The target is a (2Fe-2S)-binding protein from Actinomycetota, with the sequence: MAASKVATLGELTDAVPHRVEVDGVPVCLVRFGDEVKAIHDTCSHQEWSLTDGGTVYGNEVECSLHGSAFDLDDGRPSSLPATRPIPTFAVEIDGDAVLLDVHAPTNDAPFPDH

The starting antibody Fv, numbered sequentially along its heavy (HC) and light (LC) chains, is: VH: EVQLQQSGPDLVKPGASVKISCKTSGYTFTQFPIHWVKQSHGKSLEWIGGIRTLRGGASYNQKFKDKATMTVDKSSSTGYMELRSLTSEDSAVYYCTRYGNSELEAQHFAYWGQGTLVTVSS VL: DIQMTQTTSSLSASLGDRVTITCSASQGNSHTLNWYQQKPDGTVKLLIYYASNLASGVPSRFSGSGSGTDYSLTISNLEPEDIATYYCQQHINNRYTFGGGTKLEIK

Predicted complex (target, then binder):
């Protein structure tokens, strides 16, 4: 129920999407200096991994398959073809540890169904 | 009819800056990034960077990170690229370009501006 | 970084010829390989996307093929308007890399 360590800051390159898997949930992490932002790794348009070739433009990540982009703060798409938000997560930094809880998303976007 | 209309040619002195415009029409400006490409005389095309137009977030080719600054003006549907600290190596034609339409085919530059010649002369 | 190699920088052919332009990529797993035509006046057009799909309005005499690291562009019946420089380009991880170009001239 509580946040768990999912990465270290040293593993993350600034503005480069990094995938972790937490309790079966794939998460896209993006570091900006001493801050890390987290969204679900699955593009809502098609179930493509955002960390699989995705690119960060400012505070957005662009999916490499069709060019949909998602805001890292609220998970909302900023361009077609995606029209639905993706889950976002709060991140805590403790020393060099990156902590989050995938069971406590910060928006009400639905998780992808299987 | 997507159109990308670039500003006219510039002759500039070394050490100065130049700002190239790319006025767009025929589509919803905020739905597609604008990309910029350099071509030195007789050379290949070289990607500079792209800027997402809704929020102005940019991604730069590392080679150009300290040379180029991309911005947008949503009210005029216009992208800009400024080149600073110009040297003769910056003399080139600069193109703006946009991805094509298609949920399956968005990763190609389907629309191109006419190019802007920048000449840096001593 | 991806390197794109077009070993033939210039090529002369006669009208009506079948012309093939090749491109090699340093990484062998892209489905985002594109071909562009640049006319002598500087105009750039997309010809082929995803290695083999014709872009809108491109004549059927153009075709693309290849996979992995090796790709080609073919013009089956060379027309005067096909005088241009042809570039391959690949996009992986938002890195847009162009080949050196192949300038096509009429004999």
């Amino acid at each position: 129920m509580a946040a768990s360590k999912v990465a270290t800051l040293g593993e993350l390159t600034d503005a480069v999407p990094h995938r972790v898997e937490v309790d079966g949930v794939p998460v896209c992490l993006v570091r900006f200096g001493d801050e890390v932002k987290a969204i679900h790794d699955t593009c809502s348009h098609q179930e493509w991994s955002l960390t699989d070739g995705g690119t960060v433009y400012g505070n957005e990540v662009e999916c490499s398959l069709h060019g949909s982009a998602f805001d890292l703060d609220d998970g909302r798409p900023s361009s077609l073809p995606a029209t639905r938000p993706i889950p976002t997560f709060a991140v805590e930094i403790d020393g060099d540890a990156v902590l989050l809880d995938v069971h406590a998303p910060t928006n009400d976007a639905p998780f992808p169904d299987h | 009819e997507v159109q990308l209309q670039q500003s006219g040619p510039d002759l500039v002195k070394p050490g100065a800056s130049v700002k190239i415009s790319c006025k767009t029409s025929g589509y919803t400006f905020t739905q597609f990034p604008i990309h910029w490409v350099k071509q030195s005389h007789g050379k290949s095309l070289e990607w500079i960077g792209g800027i997402r137009t809704l929020r102005g977030g940019a991604s730069y080719n590392q080679k150009f990170k300290d040379k180029a600054t991309m911005t947008v003006d949503k009210s005029s549907s216009t992208g800009y690229m400024e080149l600073r600290s110009l040297t003769s190596e910056d003399s080139a034609v600069y193109y703006c370009t946009r991805y094509g339409n298609s949920e399956l085919e968005a990763q190609h530059f389907a629309y191109w501006g006419q190019g802007t010649l920048v000449t840096v002369s001593s | 970084d991806i390197q794109m190699t077009q070993t033939t920088s210039s090529l002369s052919a006669s009208l009506g010829d079948r012309v093939t332009i090749t491109c090699s990529a340093s990484q062998g797993n892209s489905h985002t390989l594109n071909w562009y035509q640049q006319k002598p006046d500087g105009t750039v057009k997309l010809l082929i996307y995803y290695a083999s799909n014709l872009a809108s309005g491109v004549p059927s005499r153009f075709s693309g093929s290849g996979s992995g690291t090796d790709y080609s562009l073919t013009i089956s019946n060379l027309e005067p308007e096909d005088i241009a420089t042809y570039y391959c380009q690949q996009h992986i991880n938002n890195r847009y890399t162009f080949g050196g170009g192949t300038k096509l001239e009429i004999k």

All structures and binding effects described here are computational predictions rather than measurements.

## Trial 1: HC R55E + LC N94T

Introducing HC R55E + LC N94T greatly decreases predicted affinity, so the starting design remains the running best. Originally, HC R55 forms a salt bridge with target D71, and LC N94 rests against target T55. The variant cannot be placed reliably on the target. Repulsion between the new glutamate and D71 is plausible, but neither replacement is tested alone.

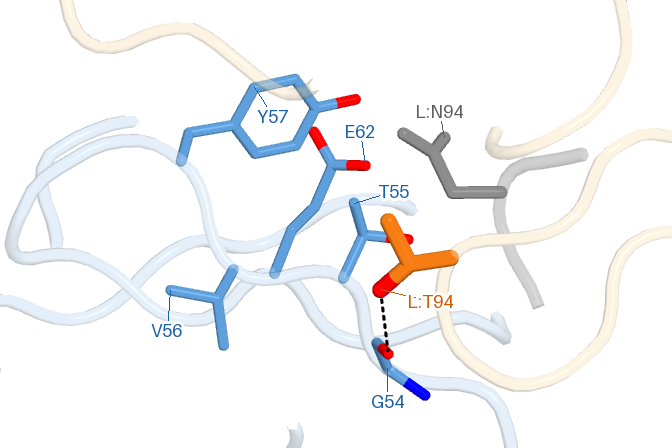
LC N94T is shown near target T55 and V56, with the old side chain gray, the new one orange and target residues blue. Dashes in these pictures mark polar contacts in a single prediction; a bond that most other predictions lack is treated as absent in the text.

## Trial 2: HC R52L

Carrying HC R52L, the binder is predicted to attach less firmly. The arginine lies against target Y57 and A69, forms salt bridges with E60 and E62, and hydrogen-bonds to S79. Leucine preserves the packing but none of these polar bonds, which probably explains the loss. Arginine stays.

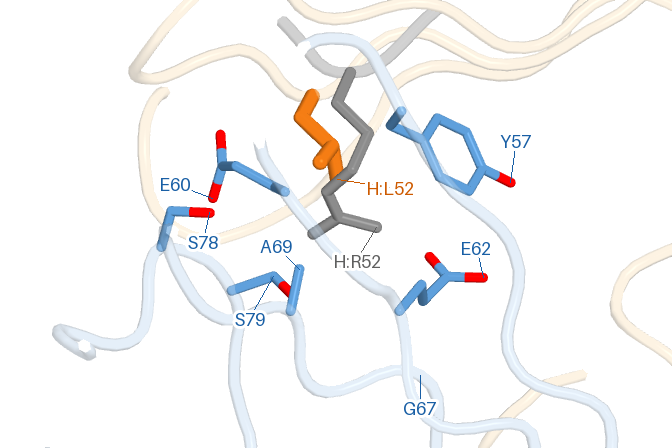
HC R52L is shown with target Y57, E60, E62, A69 and S79.

## Trial 3: HC G57R

The HC G57R variant is predicted to bind worse and is dropped. Glycine only grazes target Y57 and G58, whereas arginine packs against Y57 and pairs with E60 and D71. However, HC R55 loses its own bridge to target D71, suggesting that the arginines compete for one acidic patch.

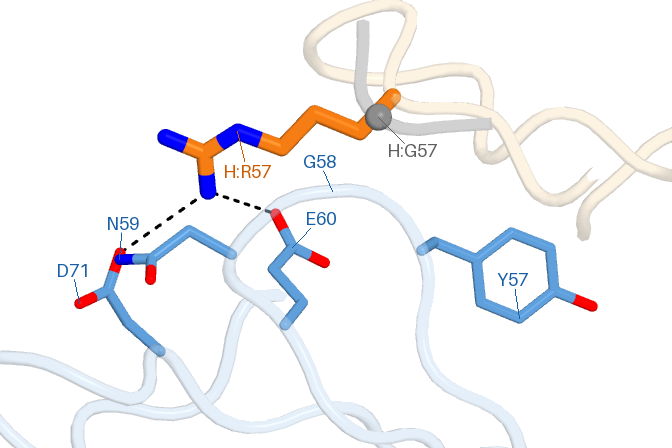
HC G57R is shown with target Y57, E60 and D71.

## Trial 4: HC E103N

The HC E103N variant's computed affinity probably stays level with the running best. Glutamate makes marginal contact with target H66, and asparagine has no lasting partner, so the charge appears to matter little. Glutamate is retained.

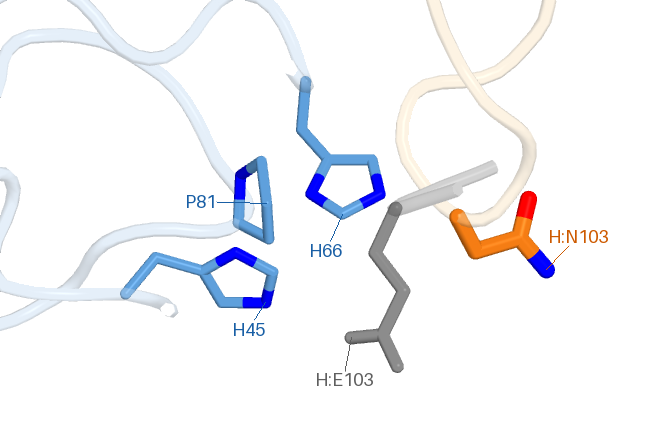
HC E103N is shown near target H45, H66 and P81.

## Trial 5: HC E105I

With HC E105I, the binder is expected to bind more tightly, and it becomes the running best. This CDR-H3 position exchanges faint contact with target H66 for faint contact with S64 and L65. A nonpolar side chain may suit the surroundings of L65, although such sparse contacts do not establish the cause.

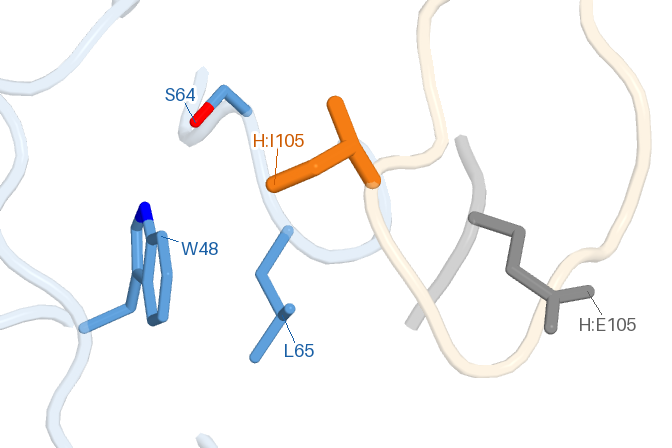
HC E105I is shown near target W48, S64 and L65, with the old binder laid onto the new pose.

## Trial 6: HC A58R

Introducing HC A58R leaves predicted affinity essentially unchanged, and alanine stays. Both residues form a backbone hydrogen bond with the backbone of target G58, an interaction apparently indifferent to the added bulk and charge.

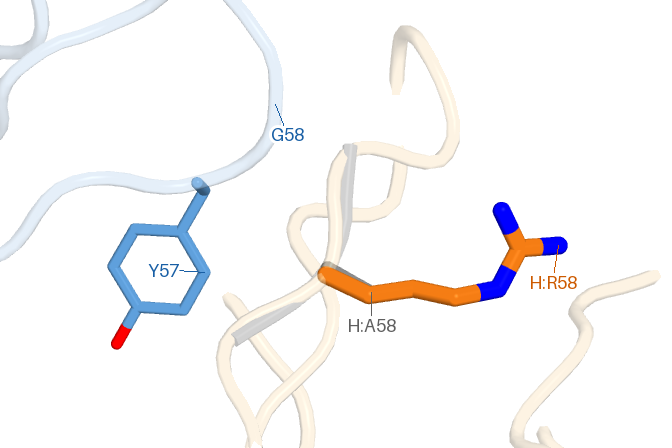
HC A58R is shown beside target Y57 and G58.

## Trial 7: HC Q31D + HC I105E

Carrying HC Q31D + HC I105E, the binder is predicted to attach less firmly, and neither replacement is kept. HC Q31 touches target S79 and hydrogen-bonds to the L80 backbone, while HC I105 brushes target S64 and L65. Neither acidic successor holds a contact. Reversing trial 5 could itself explain the decline, so the cost of the shorter aspartate is uncertain.

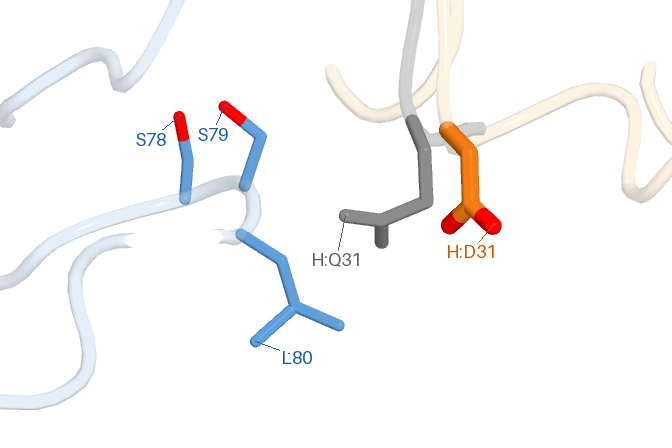
HC Q31D is shown with target S78, S79 and L80.

## Trial 8: HC R55G + HC G57N

The HC R55G + HC G57N variant is predicted to bind about as well and is not adopted. Removing the arginine sacrifices salt bridges to target E60 and D71. The asparagine, however, hydrogen-bonds to E60 and packs against Y57 and G58, which glycine scarcely reaches. These gains and losses, with shifts elsewhere, may cancel.

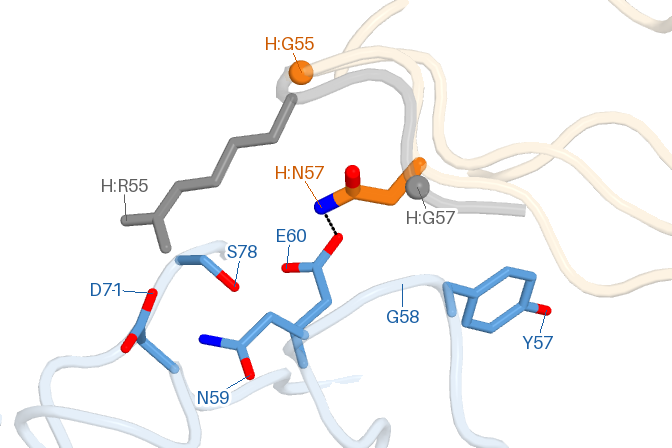
HC R55G + HC G57N is shown with target Y57, G58, E60 and D71.

## Trial 9: HC Y99K

The HC Y99K variant's modelled affinity probably matches the running best, so tyrosine stays. Its hydrogen bonds to target Y57 and E62 give way to a lysine salt bridge with E62, while other contacts rearrange. Either kind of polar partner seems to satisfy this carboxylate.

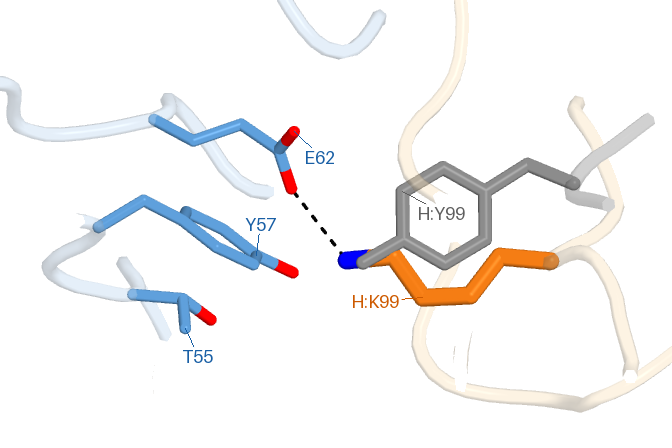
HC Y99K is shown with target T55, Y57 and E62.

## Trial 10: HC E103G + HC A106P

With HC E103G + HC A106P, the binder is expected to bind less tightly, and the pair is discarded. HC position 103 loses a backbone hydrogen bond to target H66. Proline packs against target S64 and L65 but loses alanine's backbone bond to L65. Its lack of an amide hydrogen is a plausible cause, though the glycine may also contribute.

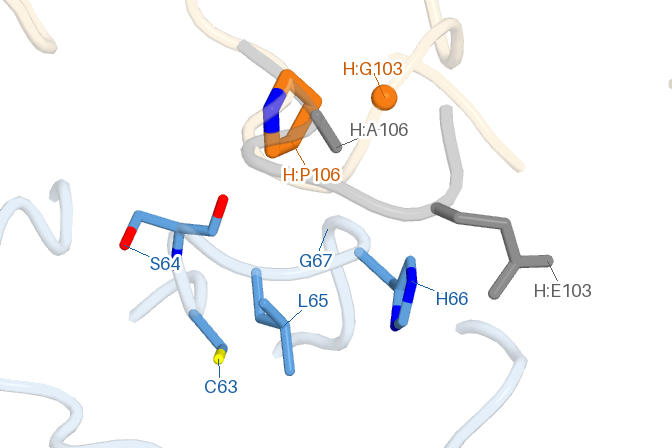
HC E103G + HC A106P is shown with target S64, L65 and H66.

## Trial 11: LC H31K + LC Y96W

Introducing LC H31K + LC Y96W increases predicted affinity, giving a new running best. Lysine just reaches target W48, where histidine has no stable contact. Tryptophan skims target T55 as well as the Y57 that tyrosine grazes. HC I105 also gains a backbone hydrogen bond with target L65, so the benefit may be indirect and cannot be assigned to either replacement.

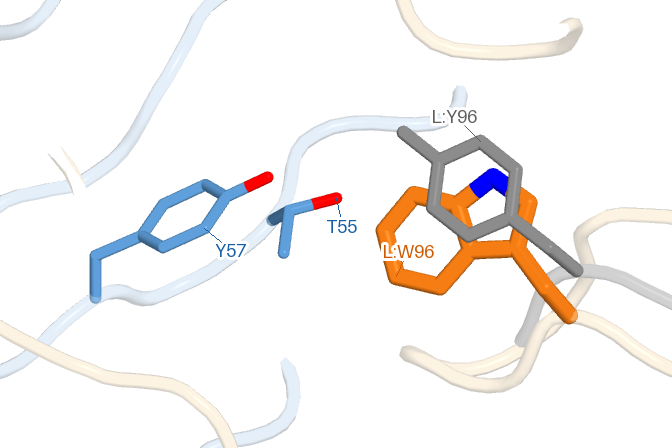
LC Y96W is shown with target T55 and Y57.

## Trial 12: LC T32Y

Carrying LC T32Y, the binder is predicted to attach more firmly and becomes the running best. Threonine makes no persistent contact. Tyrosine packs against target D52, G53 and S64, and hydrogen-bonds to W48, S64 and both the side chain and backbone of D52. Its ring probably spans a gap and delivers the hydroxyl to these partners. HC I105 also settles against target W48.

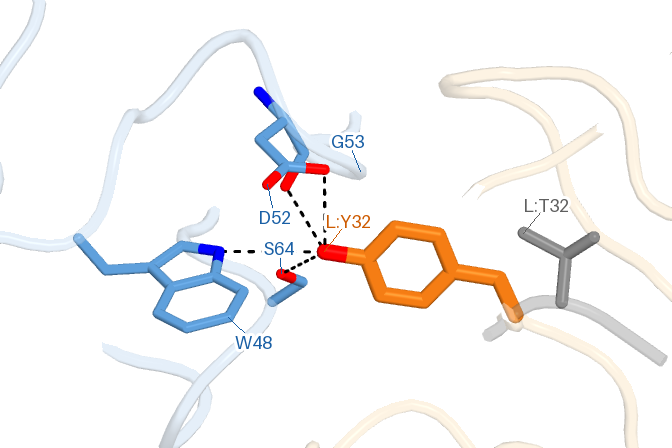
LC T32Y is shown with target W48, D52, G53 and S64.

## Trial 13: HC S102V

The HC S102V variant is predicted to bind about as well, and serine stays. Valine keeps the packing against target H66 but loses serine's hydrogen bond to its backbone, suggesting that this bond adds little net benefit.

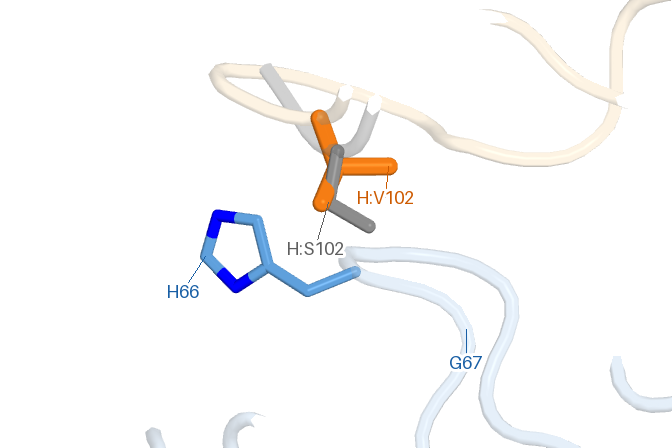
HC S102V is shown with target H66 and G67.

## Trial 14: HC L54K + HC A58T

The computed affinity of the HC L54K + HC A58T variant probably stays level, and the running best stands. Lysine lies against target S78, as leucine does, and adds a hydrogen bond to its backbone. Threonine preserves the backbone bond to target G58. The cost of desolvating lysine may offset its new bond.

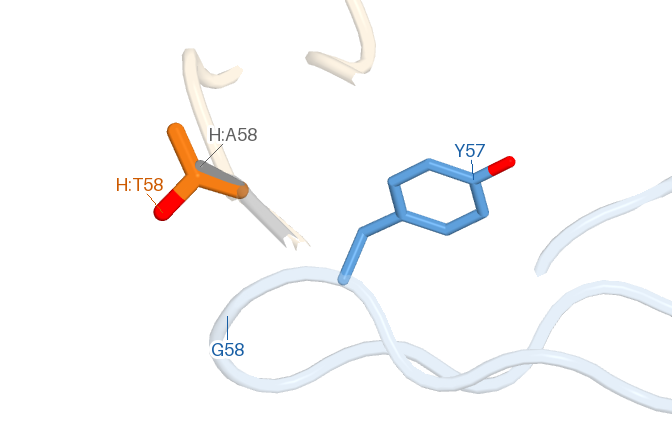
HC A58T is shown with target Y57 and G58.

## Trial 15: HC A58T

With HC A58T alone, the binder is expected to bind about as tightly, and alanine again stays. The backbone bond to target G58 persists, supporting the inference that this position acts through its main chain.

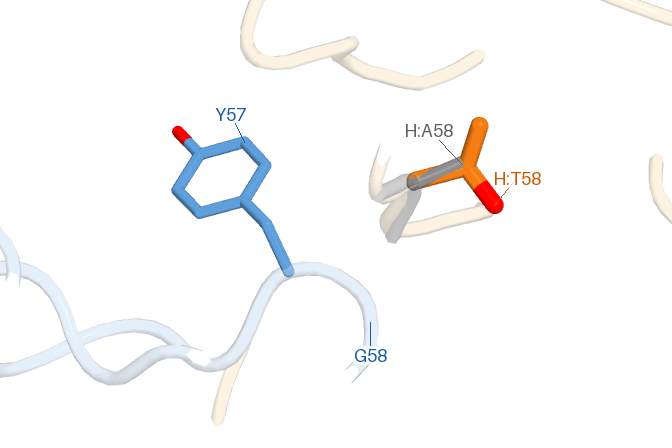
HC A58T is shown beside target Y57 and G58.

## Trial 16: HC L54K + HC L104Y

Introducing HC L54K + HC L104Y leaves predicted affinity about the same, and neither is kept. Lysine retains leucine's contact with target S78, this time without a hydrogen bond. Tyrosine turns a glancing contact with target L65 into packing, with no evident gain for the pair.

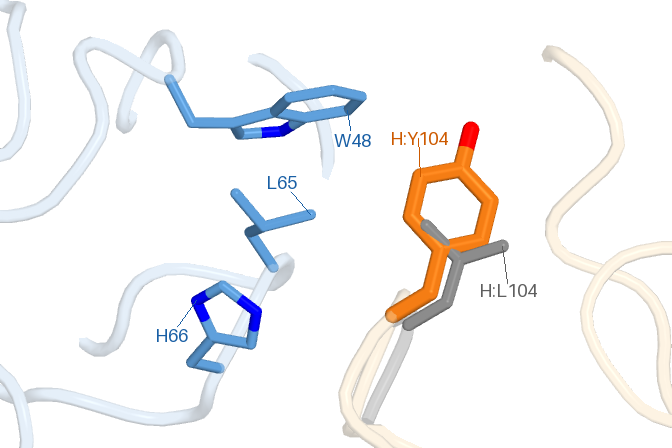
HC L104Y is shown with target W48, L65 and H66.

## The final design

The overall best carries HC E105I + LC H31K + LC T32Y + LC Y96W and is predicted to bind far better than the start, with a confidently modelled interface. Its sequence is: VH: EVQLQQSGPDLVKPGASVKISCKTSGYTFTQFPIHWVKQSHGKSLEWIGGIRTLRGGASYNQKFKDKATMTVDKSSSTGYMELRSLTSEDSAVYYCTRYGNSELIAQHFAYWGQGTLVTVSS VL: DIQMTQTTSSLSASLGDRVTITCSASQGNSKYLNWYQQKPDGTVKLLIYYASNLASGVPSRFSGSGSGTDYSLTISNLEPEDIATYYCQQHINNRWTFGGGTKLEIK

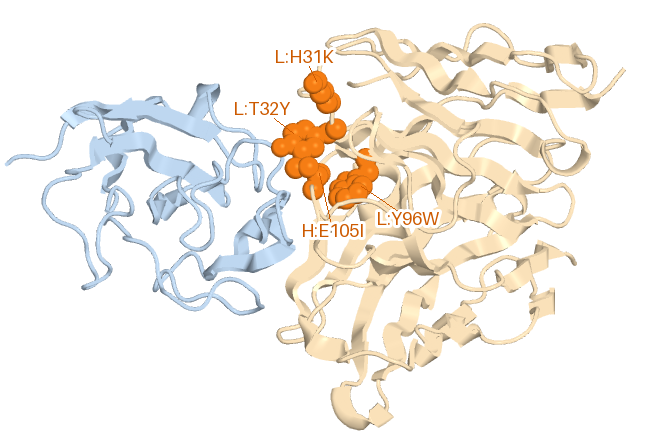
The final complex is shown with the target pale blue, the binder pale orange and side chains that differ from the start as orange spheres.

The predictions favor a binder that meets the target's acidic E60, E62 and D71 with cations or hydrogen-bond donors: arginine at HC 52, tyrosine or lysine at HC 99, and either HC R55 or the combination HC G55 + HC N57. They also favor tyrosine at LC 32, reaching target W48, D52 and S64, nonpolar isoleucine at HC 105 beside target L65, and LC K31 with LC W96. HC 58 and HC 102 tolerate the alternatives tried.

The predictions disfavor leucine at HC 52, an arginine at HC 57 alongside HC R55, and glutamate at HC 105. Less certainly, because they appear only in pairs, they argue against acidic residues at HC 31 or HC 55, and against proline at HC 106, where the binder's backbone pairs with the target's.